Engineer: The target is a bacterial GCN5-related N-acetyltransferase, with this sequence: MKFTMTDNPKEQDIQEILNHLREYNLSRLECKFVKPIAIFVTDENGSKIGGITGETHGNWLEIDYLWVDEKARGARVGSKLVRDVETEAQKRGCTYVFLNTFSFQAKDFYIKLGYDEVFTLEKYPITGKRHYFVKQLA

The starting design is an 85-residue minibinder: SSFFFDMDAEELEEQLRIAESIFETYFKGNKEGREQVDSMFSNLRQLLDAVENATDEIFRQIYVAIFIFHFNLLLKFLEKLLKES

Analyst: All structures and effects on binding here are computed predictions, not measurements.

Engineer: Is N43H, in the binder's second helix, harmful or helpful to the complex?

Analyst: Neither; it is predicted to be roughly neutral. The asparagine rests against target L121. Histidine keeps that contact, reaches target Y124 and P125, and hydrogen-bonds to the backbone of target K123. The added contacts bring no clear benefit, so the starting design remains the reference, the best design so far and the one each mutant is built on.

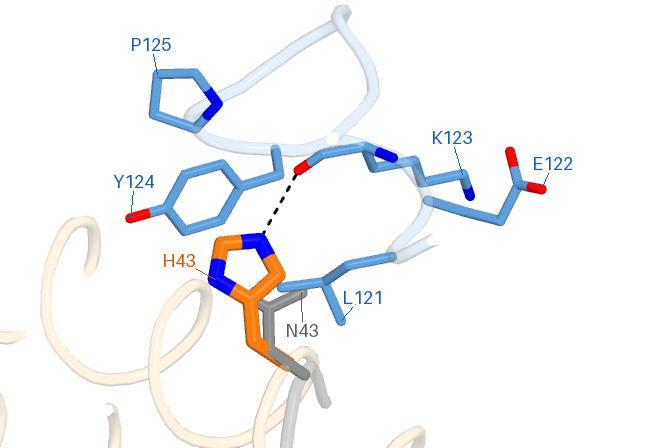
N43H beside target L121, E122, K123, Y124 and P125, with the old side chain gray, the new one orange and target residues blue. Here and below, any dashes link polar atoms that lie close in one sampled model; the text goes by what most predictions agree on, which may be fewer bonds.

Engineer: I'm tempted to drop the mutant with F3Q and F5Y, in the binder's N-terminal loop. Would I miss a better binder?

Analyst: No, predicted binding is about the same. Binder F3 lies against target W60 and F98, whereas glutamine touches target L29 instead. Tyrosine at position 5 keeps the phenylalanine's contacts with target N25 and L29. Neither change is kept.

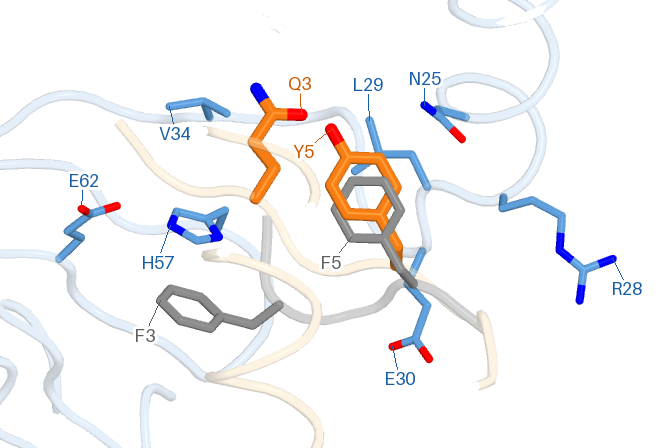
F3Q and F5Y with target N25, R28, L29, E30, V34, H57 and E62.

Engineer: Is the binder worse than the reference after S2L and F5Y?

Analyst: No, it is predicted to bind better. Binder S2 touches target L29, while leucine sits against target F98 and its backbone hydrogen-bonds to target E62. Binder Y5 adds target R28 to its contacts with N25 and L29. Covering an aromatic ring with leucine plausibly helps, but neither change appears alone, so the credit goes to the pair. Both enter the reference.

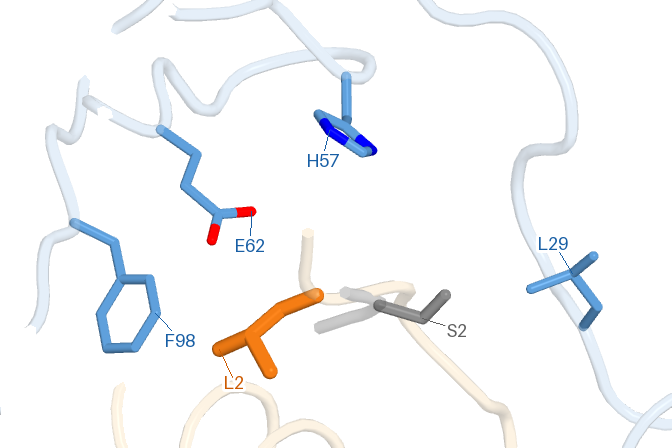
S2L with target L29, H57, E62 and F98.

Engineer: After I68M, in the third helix, does the binder attach better than before?

Analyst: Yes, it is expected to attach better. Isoleucine only grazes target N25, and the longer, more flexible methionine settles against it. That closer fit may explain the gain, although some contacts disappear elsewhere, including binder M7 with the same N25 and binder F71 with target L21. I68M is carried forward.

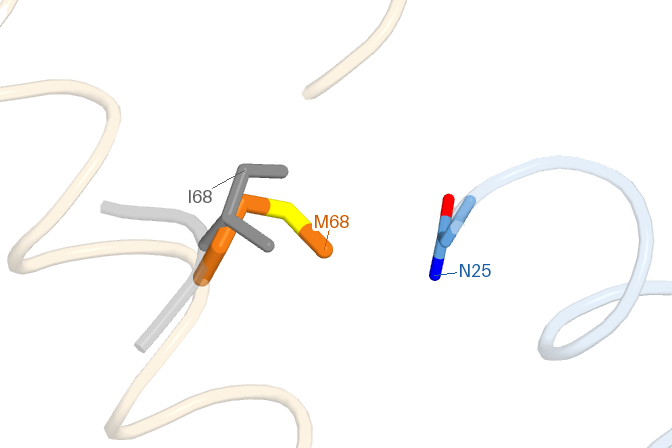
I68M beside target N25.

Engineer: Are D6N in the binder's loop and K76D in its third helix likely to hurt the interaction?

Analyst: No, the prediction is that they help. Binder D6 sits near target E30, another negative charge. Asparagine removes that pairing and keeps the backbone hydrogen bond with target R28. Binder K76 just brushes the likewise positive target R22, whereas aspartate forms a salt bridge with it. Better charge matching is a reasonable inference at both sites, though their shares are unknown. Both join the reference.

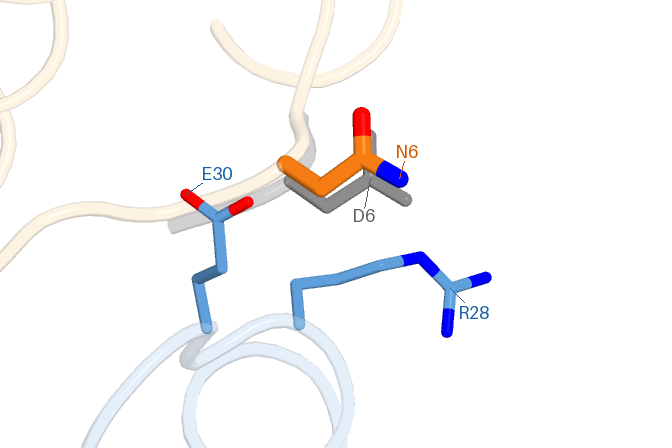
D6N with target R28 and E30.

Engineer: Is Y26F in the first helix, with L82A in the third, harmful or helpful?

Analyst: Neither; the computed effect is about neutral. Either ring at position 26 lies against target P9 and I14, so those contacts need no hydroxyl. Binder L82 touches target E11, I14 and Q15, while alanine reaches only I14. The smaller side chains seem tolerated together, and the reference stands.

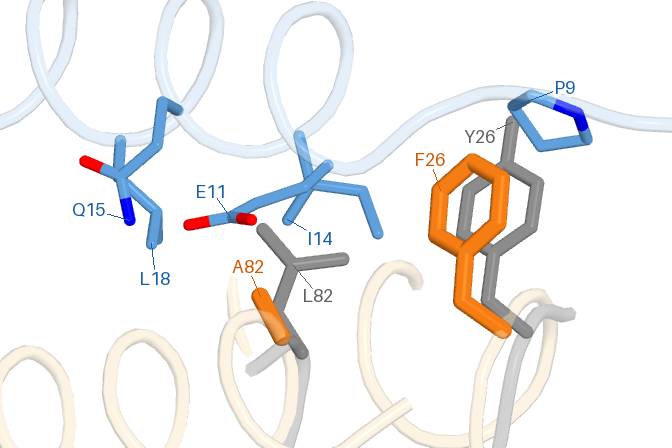
Y26F and L82A with target P9, E11, I14, Q15 and L18.

Engineer: Would dropping the loop change F3M mean missing a better binder?

Analyst: No, its modelled binding is about the same. In the current reference, binder F3 touches target L29 and V34. Methionine, also hydrophobic, holds only L29, which suggests the ring and its V34 contact are dispensable. F3 stays.

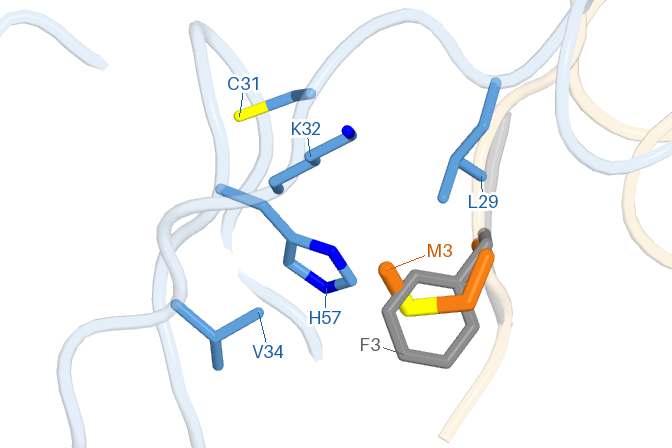
F3M with target L29, C31, K32, V34 and H57.

Engineer: Is the mutant with I58K and E79R, both in the third helix, worse than the reference?

Analyst: Yes, predicted binding is far worse. Lysine keeps the isoleucine's contacts with target W60 and Y96, but brings a charge to that aromatic patch. Binder E79 hydrogen-bonds to target Q15 and forms a salt bridge with target R22. Arginine adds hydrogen bonds to target N19 and the L18 backbone, yet puts a positive charge beside R22, which also loses contact with binder L75. Either new charge could be costly, and neither is kept.

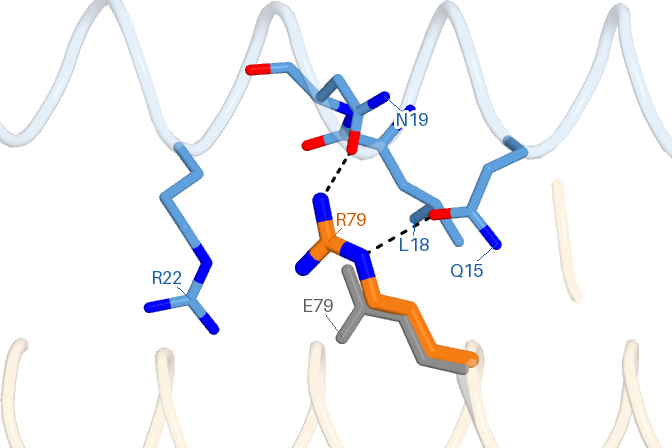
E79R with target Q15, L18, N19 and R22.

Engineer: With E11Q in the first helix and S39L in the second, does the binder attach better?

Analyst: No, it is predicted to attach about as before. Binder E11 lies against target Y24, hydrogen-bonds to it and forms a salt bridge with target R28. Glutamine keeps only the hydrogen bond, so the charge appears dispensable. Position 39 trades a glancing contact with target P125 for leucine against target I126. The reference is unchanged.

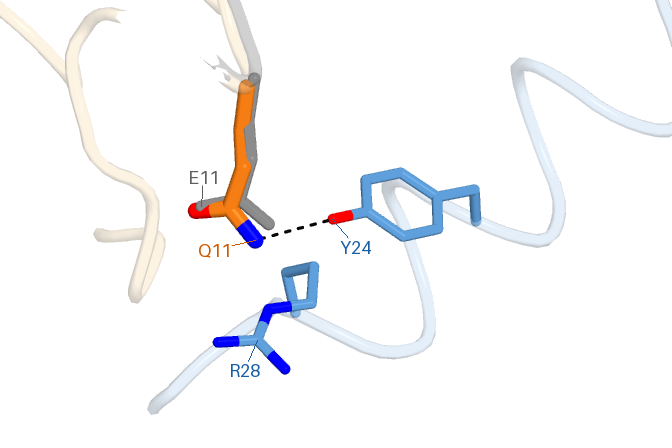
E11Q with target Y24 and R28.

Engineer: Is E11Y likely to hurt the interaction?

Analyst: Yes, it is expected to hurt badly. Tyrosine lies against target Y24, N25 and R28 and hydrogen-bonds to N25, giving up the Y24 hydrogen bond and the salt bridge. Its neighbors suffer too: binder Q15 and Y5 lose target N25, and binder M7 loses target Y24. Since uncharged glutamine is tolerated, the likelier cause is a bulky ring upsetting this network. E11 stays.

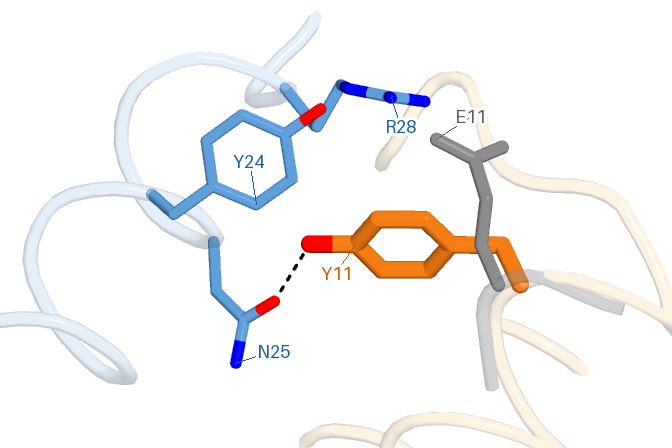
E11Y with target Y24, N25 and R28.

Engineer: Are S1V at the binder's N-terminus and Q15F in its first helix harmful or helpful?

Analyst: Very harmful, by the prediction. Binder S1 hydrogen-bonds to target E55, and binder Q15 to target N25. Valine still touches E55, and phenylalanine spreads over target L21, Y24 and N25, but neither side chain can make those bonds. Losing either could matter. The pair is discarded.

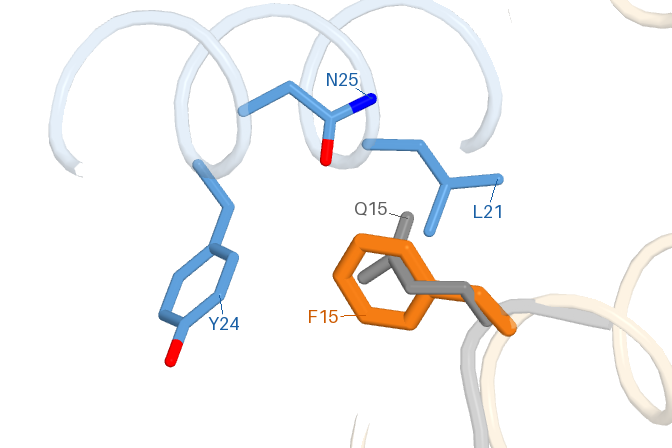
Binder Q15F with target L21, Y24 and N25.

Engineer: If I drop the third-helix mutant with I58E and L75W, do I miss a better binder?

Analyst: No, drop it; predicted binding declines. Glutamate stays against target Y96 but replaces the isoleucine's nonpolar contact with target W60 by hydrogen bonds to it and target N59. Binder L75 rests on target L21 and R22, while tryptophan shifts to L18 and L21. The charge, the bulk or both may be responsible.

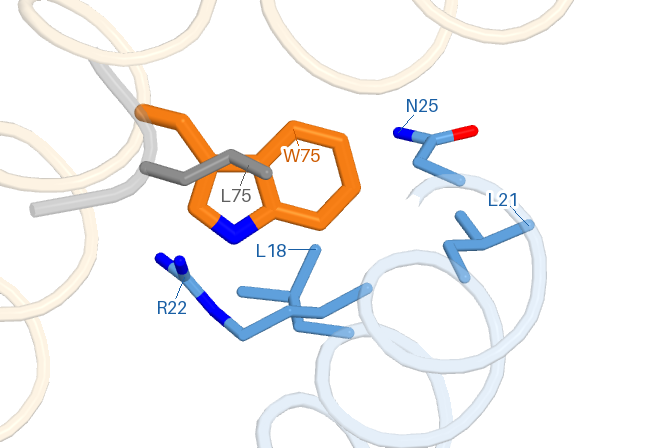
L75W with target L18, L21, R22 and N25.

Engineer: Is the binder worse than the reference after S39L alone?

Analyst: No, its computed binding is about the same. Serine hardly reaches target P125, and leucine again meets target I126. Binder N43 also gains hydrogen bonds to the target backbone at E122 and K123. As with N43H, more contact with this target loop brings no evident gain, so S39 stays.

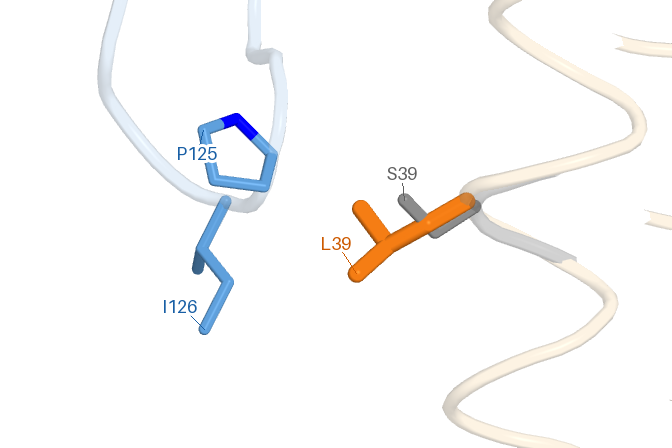
S39L with target P125 and I126.

Engineer: Does the binder attach better after Y5R in the loop and L82F in the third helix?

Analyst: No, it is predicted to attach far less well. Binder Y5 lies across target N25, R28 and L29, whereas arginine makes only a backbone hydrogen bond with R28. Binder S1 and L2 also lose their hydrogen bonds to the target. At position 82, phenylalanine keeps target E11 and I14 and swaps target Q15 for L18. The rearranged loop is a plausible cause, but L82F may contribute. Neither is kept.

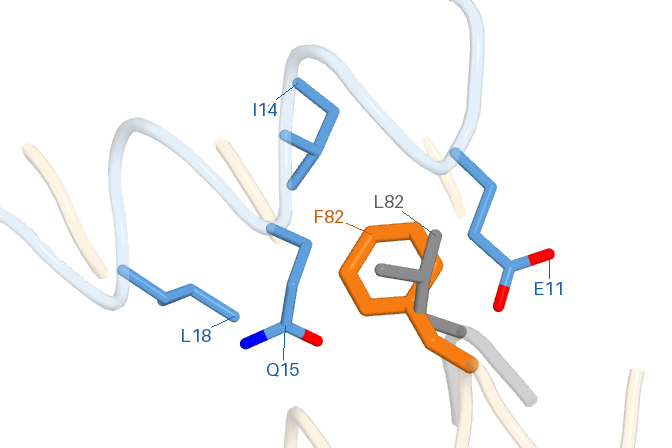
L82F with target E11, I14, Q15 and L18.

Engineer: Is Y5L, together with I18P in the first helix, likely to hurt?

Analyst: Yes, the predicted loss is large. Leucine keeps target R28 and L29 but lacks the tyrosine's contact with N25. Proline touches target L21 as isoleucine does, but it has no backbone amide hydrogen and tends to distort helices. Helix strain and the missing ring are both candidates. The reference stands.

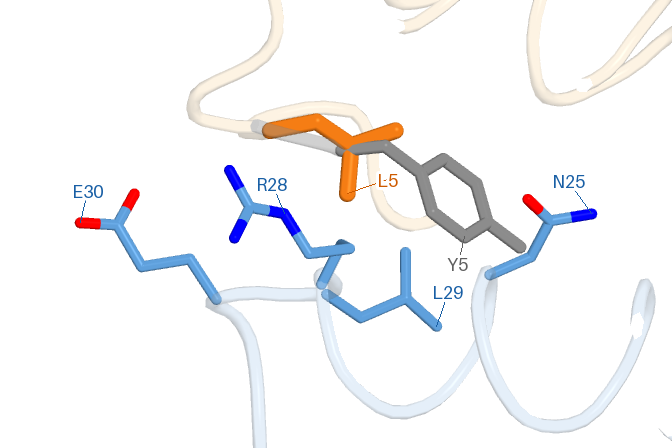
Y5L with target N25, R28, L29 and E30.

Engineer: Is E79R with L82A harmful or helpful to the complex?

Analyst: Harmful, in the prediction. Arginine again replaces the salt bridge to target R22 with a like-charge pairing, and binder L75 again loses R22. Alanine keeps only target I14 of the leucine's partners. L82A is tolerated alongside Y26F, so suspicion falls on the charge reversal, though no mutant isolates it. Both are left out.

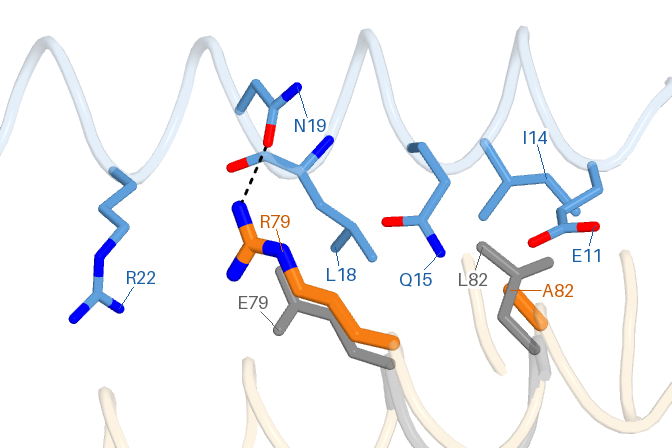
E79R and L82A with target E11, I14, Q15, L18, N19 and R22.

Engineer: I'm inclined to drop E11Y combined with Q46H in the second helix. Would I lose a better binder?

Analyst: No, modelled binding falls steeply. Tyrosine again gives up the glutamate's bonds to target Y24 and R28, and bonds to target N25 as binder Q15 lets go of it. Binder Q46 touches target L121 and hydrogen-bonds to the E122 backbone, while histidine moves to target F119. E11Y alone causes a large loss, so this says little about Q46H.

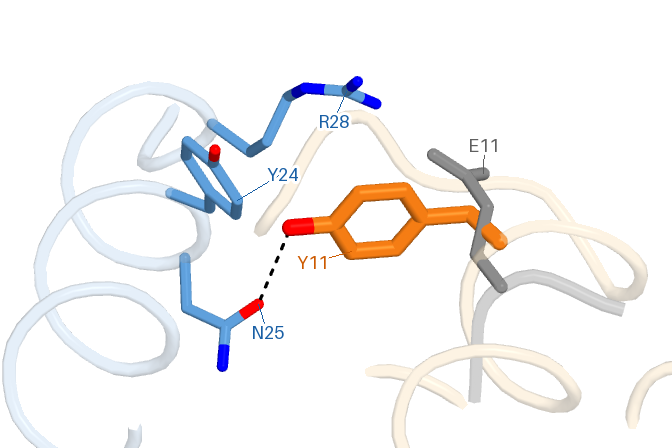
E11Y shown with target Y24, N25 and R28.

Engineer: Is the binder worse than the reference after L82R?

Analyst: Yes, it is predicted to bind worse. Arginine keeps the leucine's contacts with target E11, I14 and Q15, and even adds a salt bridge to that E11 and a hydrogen bond to that Q15. The contacts don't explain the loss. L82 stays.

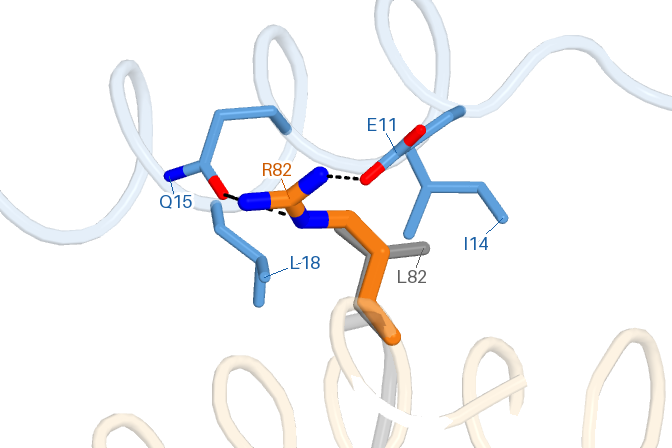
L82R with target E11, I14, Q15 and L18.

Engineer: Does the binder attach better with L75W alone?

Analyst: No, it is expected to attach far less well. Tryptophan keeps the leucine's contacts with target L21 and R22 and adds L18. Elsewhere, binder M7 loses target Y24, binder I22 loses target I17, and binder E11 loses its salt bridge to target R28. The large ring may disturb how the helices sit together. Why the loss is milder alongside I58E is unclear from the contacts. L75 stays.

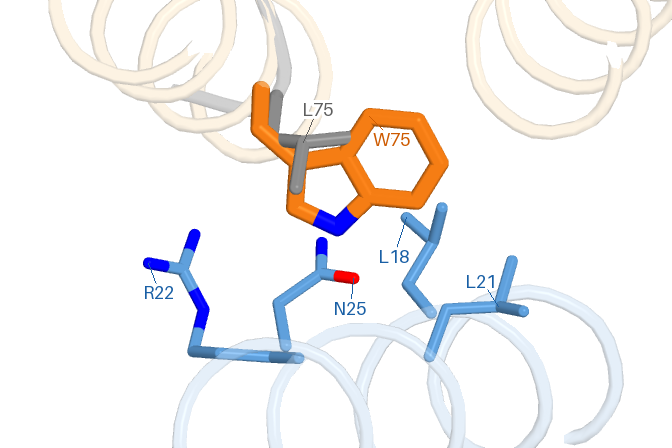
L75W shown with target L18, L21, R22 and N25.

Engineer: Which design is best overall?

Analyst: The one carrying S2L, F5Y, D6N, I68M and K76D. It is predicted to bind far better than the starting design, and its interface is modelled with confidence. Its sequence is: SLFFYNMDAEELEEQLRIAESIFETYFKGNKEGREQVDSMFSNLRQLLDAVENATDEIFRQIYVAIFMFHFNLLLDFLEKLLKES

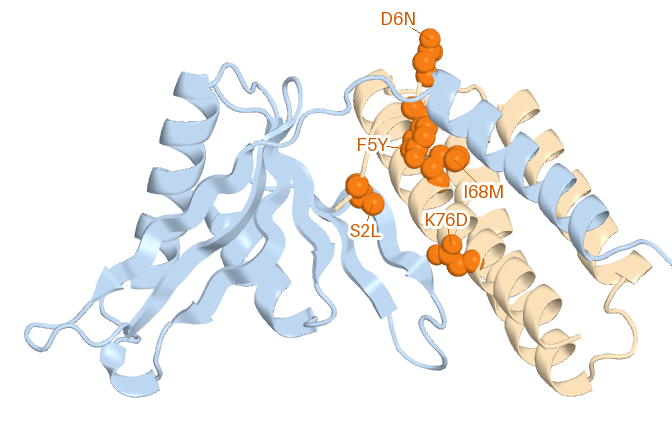
The whole final complex, with the target pale blue, the binder pale orange and side chains that differ from the start as orange spheres.

Engineer: What does this target want from a binder?

Analyst: The predictions favor an N-terminal loop held by backbone hydrogen bonds, with binder L2 on target F98, binder F4 on target H57 and W60, an aromatic ring at position 5, and a neutral residue at 6 near target E30.

Along the target helix bearing R22, Y24 and N25, they favor modest-sized hydrogen-bonding side chains at binder 11 and 15, methionine at 68, leucine at 75, and acids at 76 and 79 facing target R22. Binder 82 suits leucine and appears to tolerate alanine. Binder I58, I62, Y63 and L47 cover a hydrophobic surface including target W60, F98 and F119, though of these only 58 is varied.

The predictions argue against tyrosine at binder 11, tryptophan at 75 and arginine at 82. Paired changes also warn, less certainly, against a positive charge at 79, either charge at 58, phenylalanine at 15, proline at 18 and losing the ring at 5. Overall they favor matched charges and side chains that fit without displacing important neighbors; extra contacts alone often bring no predicted gain.